# Substitutions in an antibody Fv against a YHS domain-containing protein

The target is a YHS domain-containing protein from Actinomycetes.

Target sequence: MSSCCSTNETNPAAENGGRENLLGGGGDDMTTCPVMVGTPVSKKTAEAAGLYRDFEGERYYFCCAGCGPAFDSDPAKYAANMA

Starting Fv, numbered sequentially along each chain: VH: QVQLVQSGAEVKKPGASVKVSCKASGYTSNYFLINWMRQAPGQGLEWMGWIFDHGMIKTYADKFQGRVTFTLDTSISTAYMELSRLRSDDTAVYYCARENPPSPDNHLPYWGQGTLVTVSS VL: DVVMTQSPLSLPVTLGQPASISCRSSQSFPDDDDVSVIHWYLQKPGQSPQLLIYLASNRASGVPDRFSGSGSGTDFTLKISRVEAEDVGVYYCMQALGDTITFGQGTKLEIK

Predicted complex (target, then binder):
Amino acid sequence: MSSCCSTNETNPAAENGGRENLLGGGGDDMTTCPVMVGTPVSKKTAEAAGLYRDFEGERYYFCCAGCGPAFDSDPAKYAANMA
Amino acid sequence: QVQLVQSGAEVKKPGASVKVSCKASGYTSNYFLINWMRQAPGQGLEWMGWIFDHGMIKTYADKFQGRVTFTLDTSISTAYMELSRLRSDDTAVYYCARENPPSPDNHLPYWGQGTLVTVSS
Amino acid sequence: DVVMTQSPLSLPVTLGQPASISCRSSQSFPDDDDVSVIHWYLQKPGQSPQLLIYLASNRASGVPDRFSGSGSGTDFTLKISRVEAEDVGVYYCMQALGDTITFGQGTKLEIK
């Protein structure tokens, strides 16, 4: 699994239009898990699996079955991992 | 390769307890989540619950609540399932299973070889 | 509670012919036809279950392309385009939703 944050967030996005119709949606569907910090999560998949929670006006998405219940034990603690 | 190796077959009397182990190796994630299933002879698969090392969170299927206990020893990458007050209809093959890497869809590509527990007088 | 209902429960098939197994969930997956948390397993005689299809339609590693999955909402199908002798066993659909897992009753595929 590659590191997400430190290596690839160059800002190339606006460079090419044609082939890059494929660029548009990917970043919007991906987030990270607040329990297994930094682990990638597809929002669509997590929503379909019921692996998300709403807390203080924000939605948090989980990378595995155990992360939801872990978040429930202390939501403020885990929410803080996101910001 | 992820491998799950379970403890050997057990023969128990009604009223006793059994503890089945599941040792994991070859996984790449630093998390430990193990699902437990069982399958009575000639019957389908039945989910018993799971245990997760982050926060030592456990979920038990309602049918087994109060009789099953899951534990982990992460220092040896081993999960345990203990079923108490055994009855003859607890005779089954017990399986552990997990994913790697983590995914919210909880598909289970890796299964142990199964542990036959026979409960008879 | 979610109930997963498979049909048929017994499926005798002639070698080389197609086979189809249905799975119906008592609970619809939320709002997205493209993502369904339904998985398919094969348990060959004397073996542990092995994953065939995950997320309704994705073949697991090493699974031949004669196996395919489809469906949305509450209705899902596993198809085998050409049954081979090694395909004998019991097929299970499974739904993972929230923190629980539910298996269908199983479909026993055998060569007639």

Every structure and every effect on binding described here comes from computational prediction, and none has been measured.

## Heavy-chain loops near target Pro69 and Cys63

The first mutant carries heavy-chain I57Y in CDR-H2, where isoleucine rests on target Pro69 and Ala70. Predicted affinity is about the same, so the starting design remains the current lead. Tyrosine keeps both contacts and hydrogen bonds to target Ser73, but heavy-chain Leu33 loses target Cys64 and heavy-chain Trp50 loses target Pro69. The gain and the losses may cancel.

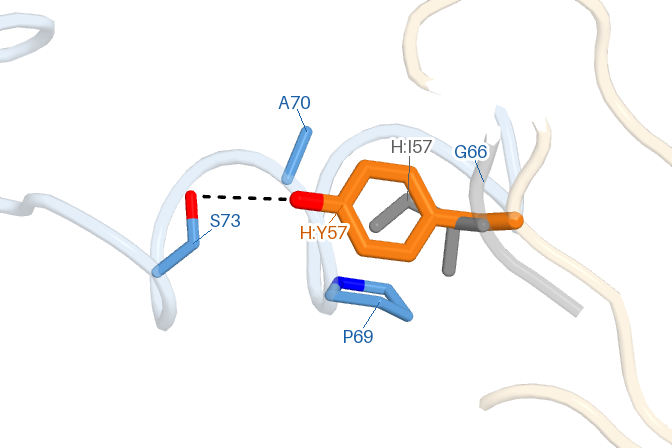
Heavy-chain I57Y, with the old side chain in gray, the new one in orange, and target Pro69, Ala70 and Ser73 in blue. Only one of the repeated predictions is pictured each time, with dashes for its possible hydrogen bonds; the text follows the consensus of the predictions, so the two can differ.

Heavy-chain P102V replaces a CDR-H3 proline that lies against target Cys63. The substitution is predicted to impair binding and is not kept. No reliable bound arrangement emerges. Because proline restricts the backbone, it may help position neighbouring heavy-chain Ser103 for its main-chain hydrogen bond to target Cys63.

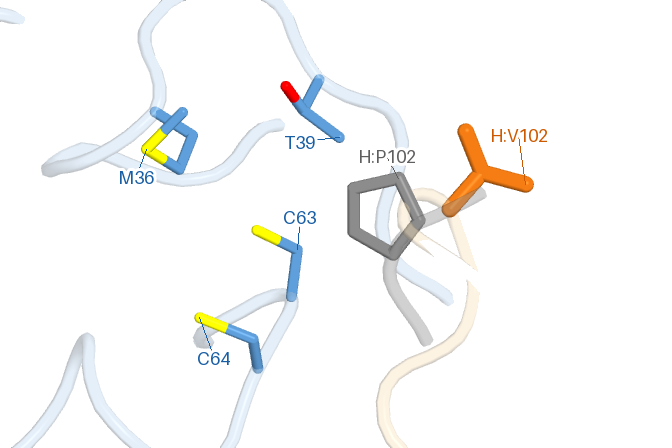
Heavy-chain P102V beside target Met36, Thr39, Cys63 and Cys64.

Heavy-chain L33E and P104A come together. Leu33 in CDR-H1 contacts target Cys64 and Ala65, while Pro104 in CDR-H3 sits among target Thr45, Ala46, Leu51 and Cys63. Predicted affinity falls, and both are dropped. The Fv shifts, leaving Glu33 only grazing target Met36, while Ala104 retains target Thr45 and Ala46 and forms a backbone hydrogen bond with Cys63. Heavy-chain Tyr31 gains a hydrogen bond to the target Val37 backbone, and heavy-chain Phe52 trades target Cys64 for Val35. Either a charge at a nonpolar site or the missing proline ring could be responsible.

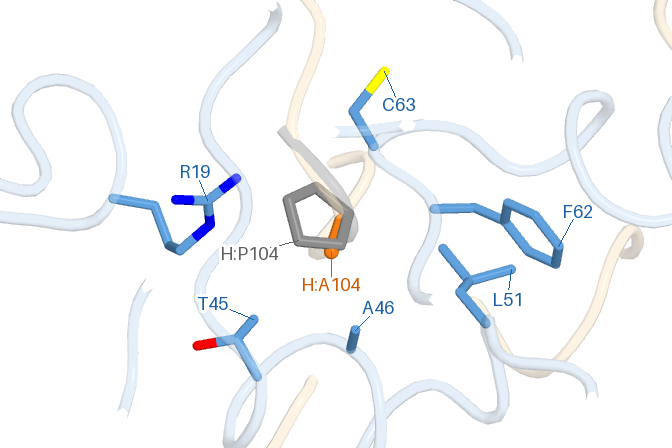
Heavy-chain P104A near target Thr45, Ala46, Leu51 and Cys63, with the old binder laid onto the new pose.

Heavy-chain P101M and P102I replace adjacent prolines, the first barely reaching target Met1 and the second contacting target Cys63. The pair is predicted to impair binding and is set aside. Met101 meets target Met36, but Ile102 only brushes target Pro40, and the backbone bond from heavy-chain Ser103 to target Cys63 disappears. A change in loop shape probably outweighs the new packing.

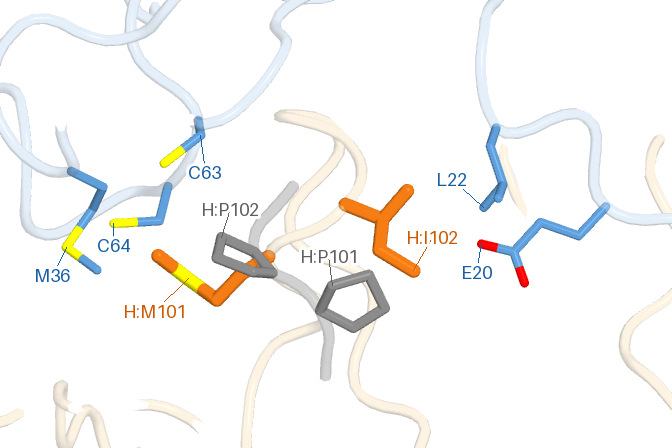
Heavy-chain P101M and P102I near target Met36, Cys63 and Cys64, with the old binder laid onto the new pose.

## Light-chain leucines along the target helix

Light-chain L55N alters a CDR-L2 leucine in marginal contact with target Thr45. Predicted affinity is essentially unchanged, and the current lead stays. Asparagine makes no consistent contact, which suggests that this position contributes little with either residue.

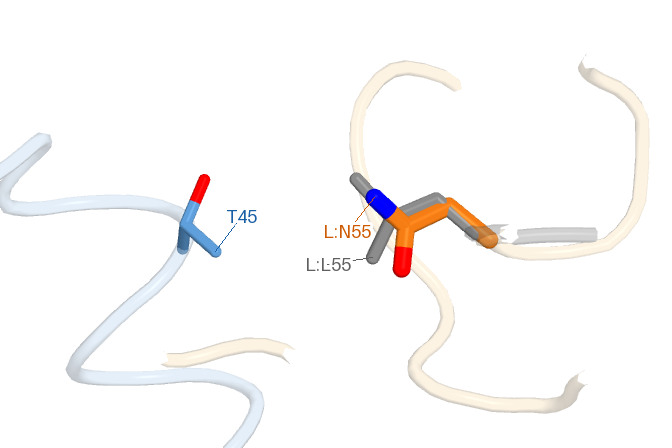
Light-chain L55N beside target Thr45.

In CDR-L3, light-chain L97T replaces a leucine resting on target Ala49. The substitution is predicted to be neutral for binding and is not adopted. Threonine keeps the contact, so a smaller branched side chain appears sufficient here.

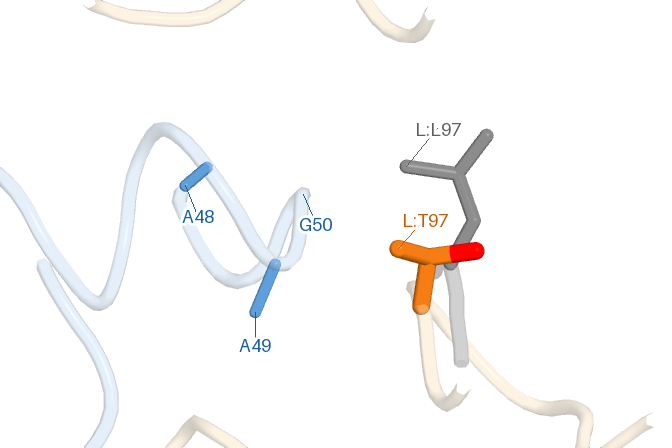
Light-chain L97T with target Ala48, Ala49 and Gly50.

## CDR-H3 and its surroundings

Heavy-chain P102I is paired with heavy-chain D105Y. Pro102 contacts target Cys63, and Asp105 lightly touches target Thr45. Predicted affinity falls, so neither is retained. The mutant cannot be placed on the target with confidence, and the two effects cannot be separated, although the result resembles the earlier replacements of Pro102.

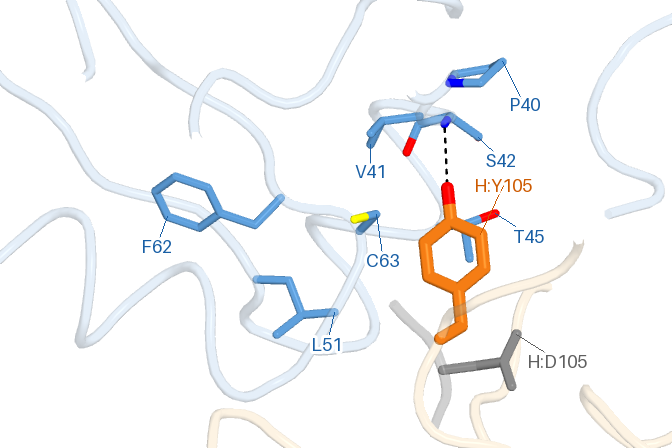
Heavy-chain D105Y near target Pro40, Val41, Ser42 and Thr45.

Heavy-chain P104H changes the proline nestled among target Thr45, Ala46, Leu51 and Cys63. Histidine is predicted to impair binding, and proline stays. The modelled complex is too uncertain to assign contacts. A larger, polar ring may fit poorly in this mostly nonpolar space between a target helix and loop.

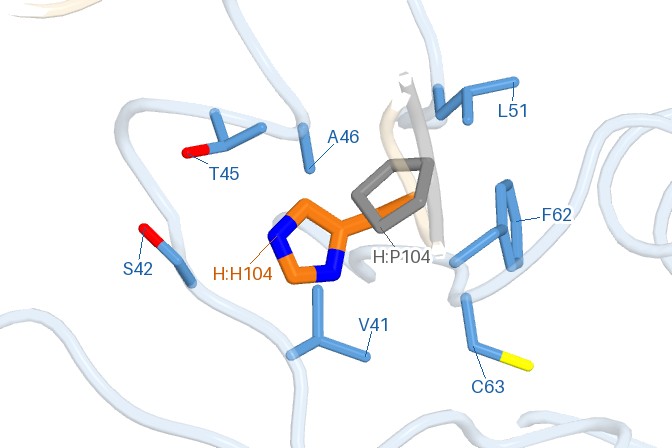
Heavy-chain P104H among target Thr45, Ala46, Leu51 and Cys63.

The next mutant combines heavy-chain P102L, at the contact with target Cys63, and light-chain V35E, where a CDR-L1 valine lies on target Lys44, Thr45 and Ala48. Predicted affinity falls sharply, and the mutant is discarded. With no dependable pose, there is no evidence that glutamate pairs with the nearby lysine. Disturbed CDR-H3 geometry and lost packing on the helix could both contribute.

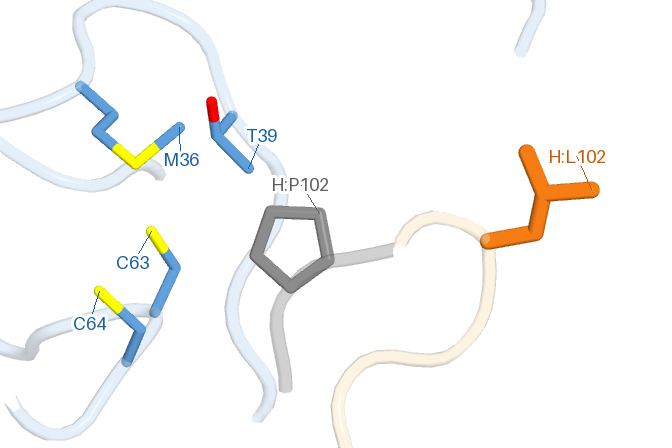
Heavy-chain P102L near target Met36, Thr39 and Cys63, with the mutant laid onto the earlier design's pose.

Heavy-chain P104W puts tryptophan where proline meets target Thr45, Ala46, Leu51 and Cys63. It is predicted to impair binding severely and is rejected. The binding orientation is unresolved, but the indole is plausibly much too large for the space that proline occupies.

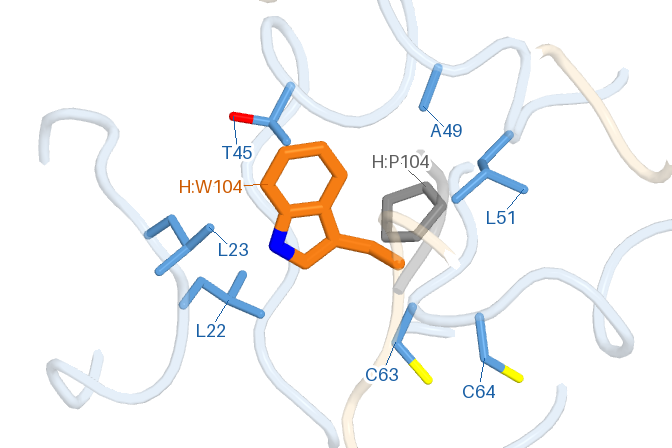
Heavy-chain P104W with target Thr45, Ala49, Leu51 and Cys63.

## Contacts around target Met36 and Cys63

Heavy-chain H54I replaces a CDR-H2 histidine that leans on target Met36. Predicted affinity rises, and this mutant becomes the current lead. Isoleucine contacts both target Val35 and Met36, although heavy-chain Phe52 loses its own contact with that methionine. An aliphatic side chain probably suits these two hydrophobic loop residues better than a polar imidazole does.

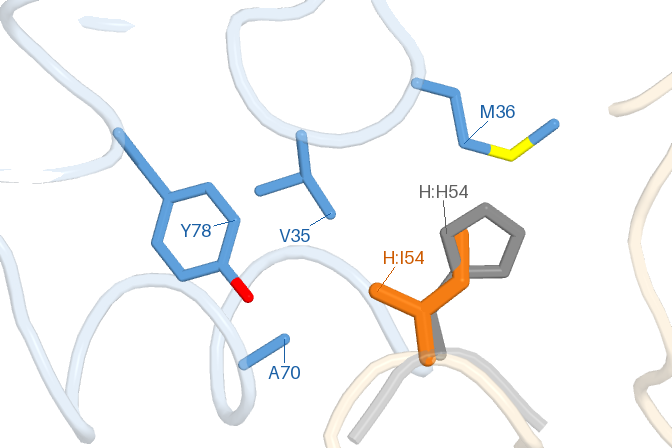
Heavy-chain H54I beside target Val35, Met36, Ala70 and Tyr78.

On this background, heavy-chain P104A is tested alone, removing the ring that touches target Thr45, Ala46 and Cys63. Predicted affinity falls, and the current lead keeps its proline. Alanine reaches the same residues and adds a backbone hydrogen bond to target Cys63, while heavy-chain Trp50 loses target Pro69. These contacts hardly explain the decline, which may reflect a more flexible loop.

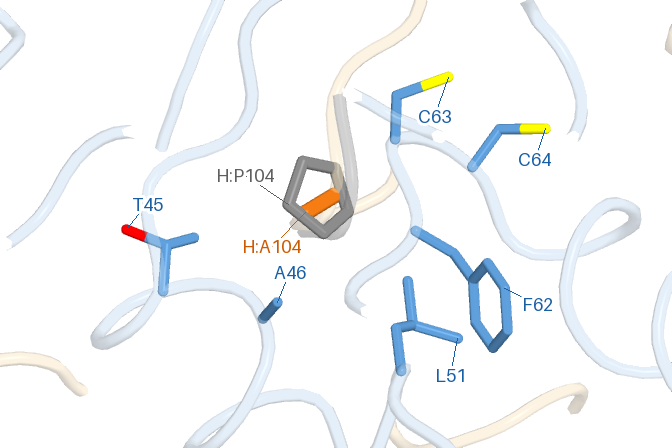
Heavy-chain P104A near target Thr45, Ala46 and Cys63, with the old binder laid onto the new pose.

Heavy-chain P102R is combined with light-chain P30I. In the current lead, Pro102 sits against target Met36, Thr39 and Cys63, whereas Pro30 in CDR-L1 just reaches target Ala48. Together they are predicted to impair binding greatly, and neither is carried forward. No trustworthy complex is obtained. A long, charged arginine seems ill suited to the compact Pro102 site, but the light-chain substitution may also matter.

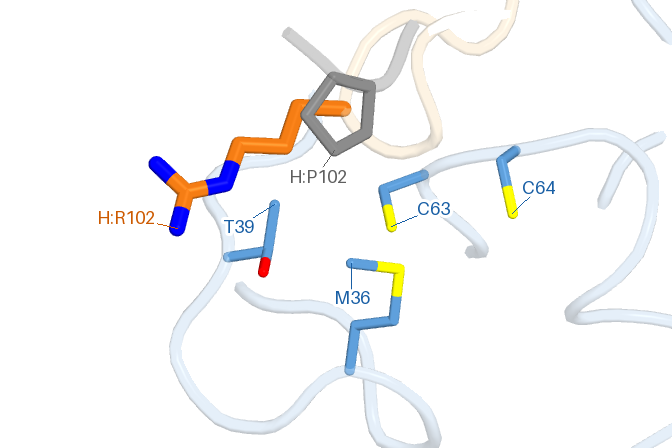
Heavy-chain P102R near target Met36, Thr39 and Cys63, with the mutant laid onto the earlier design's pose.

Heavy-chain P104F introduces phenylalanine at the contact with target Thr45, Ala46 and Cys63. A steep fall in predicted affinity leaves the current lead in place. The Fv moves, phenylalanine settles on target Val41 and Thr45, and heavy-chain Pro102 loses target Met36. As with tryptophan, the ring appears too bulky for the original site.

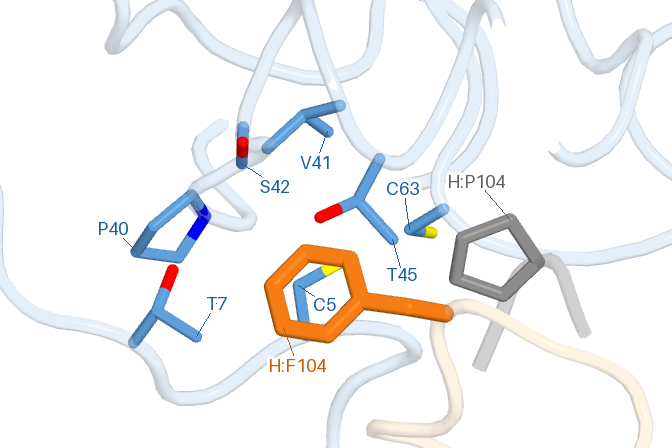
Heavy-chain P104F with target Pro40, Val41, Thr45 and Cys63.

## Positions facing target Arg53, the Lys44–Ala49 helix and Val35

Heavy-chain H107R and light-chain D99E are introduced together. His107 in CDR-H3 has no stable target contact, and Asp99 in CDR-L3 only skims target Ala65 and Pro69. The pair is predicted to improve binding, and both join H54I in the current lead. Glu99 forms a salt bridge with target Arg53 and lies against target Pro69, while Arg107 still makes no lasting contact. Glutamate's extra reach is a plausible cause, but neither substitution is tested alone.

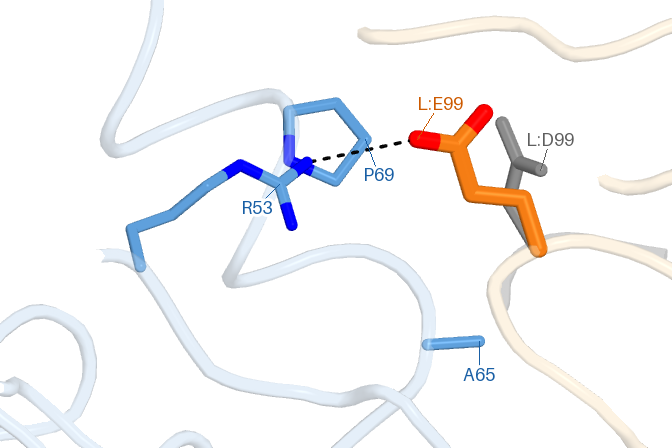
Light-chain D99E with target Arg53, Ala65 and Pro69.

Heavy-chain D105E lengthens the CDR-H3 aspartate that grazes target Thr45. Predicted affinity rises, and the substitution is added to the current lead. Glutamate now packs against that threonine. Since the charge is unchanged, the benefit probably comes from the additional methylene reaching the helix.

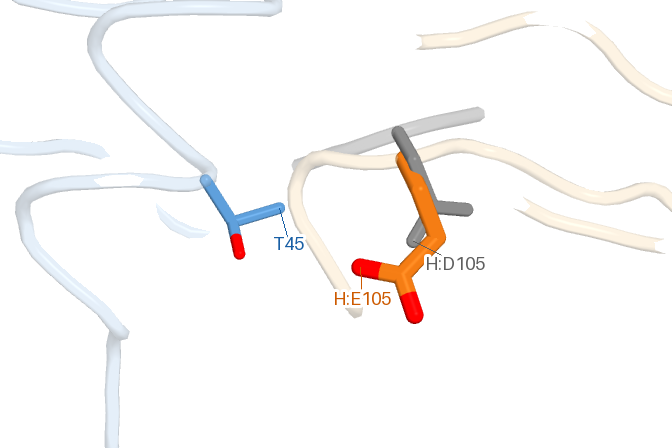
Heavy-chain D105E beside target Thr45.

Light-chain L97A shortens the leucine that covers target Ala49. This mutant is predicted to impair binding strongly and is not kept. Alanine scarcely reaches its partner, the Fv shifts, and heavy-chain Pro102 loses target Cys63. A new salt bridge between light-chain Asp34 and target Lys44 does not compensate. Given that threonine is tolerated on the starting design, this position seems to need a minimum of bulk to hold the Fv in place.

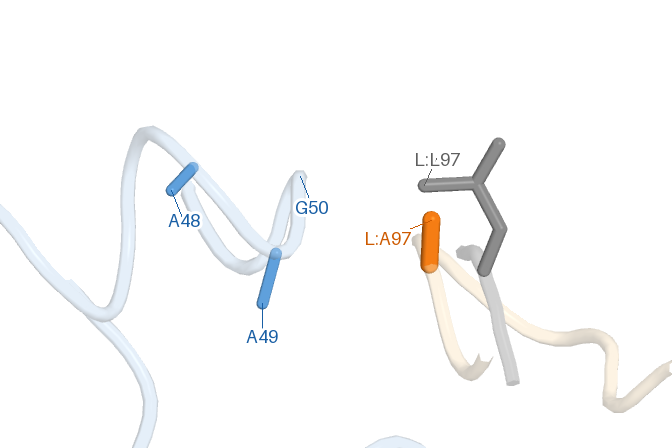
Light-chain L97A with target Ala48, Ala49 and Gly50.

Heavy-chain I54Y is paired with light-chain D34E. Ile54 now rests on target Val35, and Asp34 in CDR-L1 is in faint contact with target Lys44. Predicted affinity falls, so the current lead stands. Tyrosine contacts target Val35, Ala70 and Tyr78 and hydrogen bonds to the last, while Glu34 has no steady partner. Heavy-chain Tyr31 and Leu33 and light-chain Phe29 gain contacts, but heavy-chain Phe52 and Pro102 both lose target Met36. That loss may outweigh the additions, although the effect cannot be assigned to either substitution.

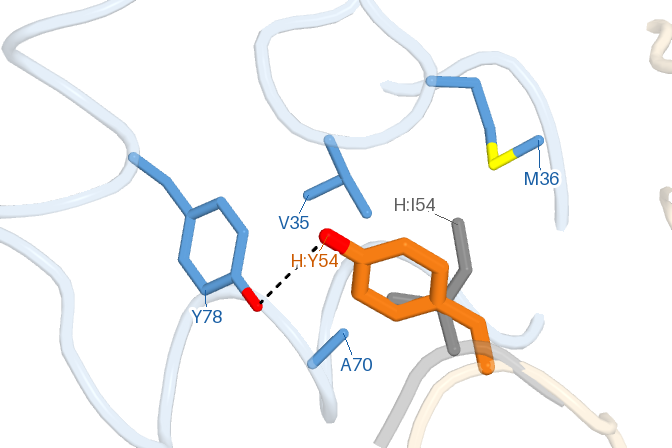
Heavy-chain I54Y among target Val35, Met36, Ala70 and Tyr78.

## The whole interface

The best design carries heavy-chain H54I, D105E and H107R with light-chain D99E. Its predicted affinity is far above that of the starting Fv, and its interface is modelled with confidence.

Final Fv: VH: QVQLVQSGAEVKKPGASVKVSCKASGYTSNYFLINWMRQAPGQGLEWMGWIFDIGMIKTYADKFQGRVTFTLDTSISTAYMELSRLRSDDTAVYYCARENPPSPENRLPYWGQGTLVTVSS VL: DVVMTQSPLSLPVTLGQPASISCRSSQSFPDDDDVSVIHWYLQKPGQSPQLLIYLASNRASGVPDRFSGSGSGTDFTLKISRVEAEDVGVYYCMQALGETITFGQGTKLEIK

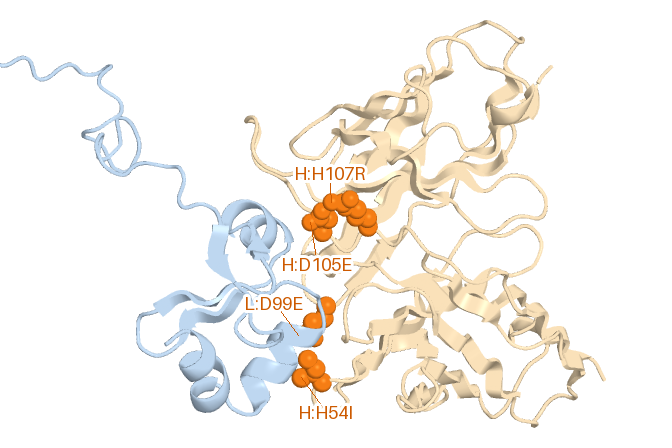
The final complex, with the target in pale blue, the binder in pale orange, and side chains that differ from the start as orange spheres.

The predictions favor a compact, proline-rich CDR-H3 against target Cys63, with heavy-chain Pro102 and Pro104 flanking the backbone hydrogen bond made by Ser103. Every mutant lacking either proline has lower predicted affinity. Nearby, heavy-chain Tyr31, Leu33, Trp50, Phe52 and Ile57 cover target Met36 and the stretch from Cys64 to Ala70 with aromatic and aliphatic side chains, although the three aromatic positions are untested. At heavy-chain position 54, facing target Val35, isoleucine is preferred to histidine.

Along the target helix from Lys44 to Ala49, the favored design uses light-chain Val35 and Val37 for nonpolar packing, light-chain Gly98 for a backbone hydrogen bond, and a side chain larger than alanine at light-chain position 97. Glutamate is preferred to aspartate at heavy-chain position 105, facing target Thr45, and probably at light-chain position 99, facing target Arg53.

The predictions argue against replacing heavy-chain Pro102 or Pro104, especially putting phenylalanine or tryptophan at 104, and against trimming light-chain Leu97 to alanine. They also give no reason to pursue a new hydrogen bond or salt bridge at the expense of existing packing around target Met36 and Cys63.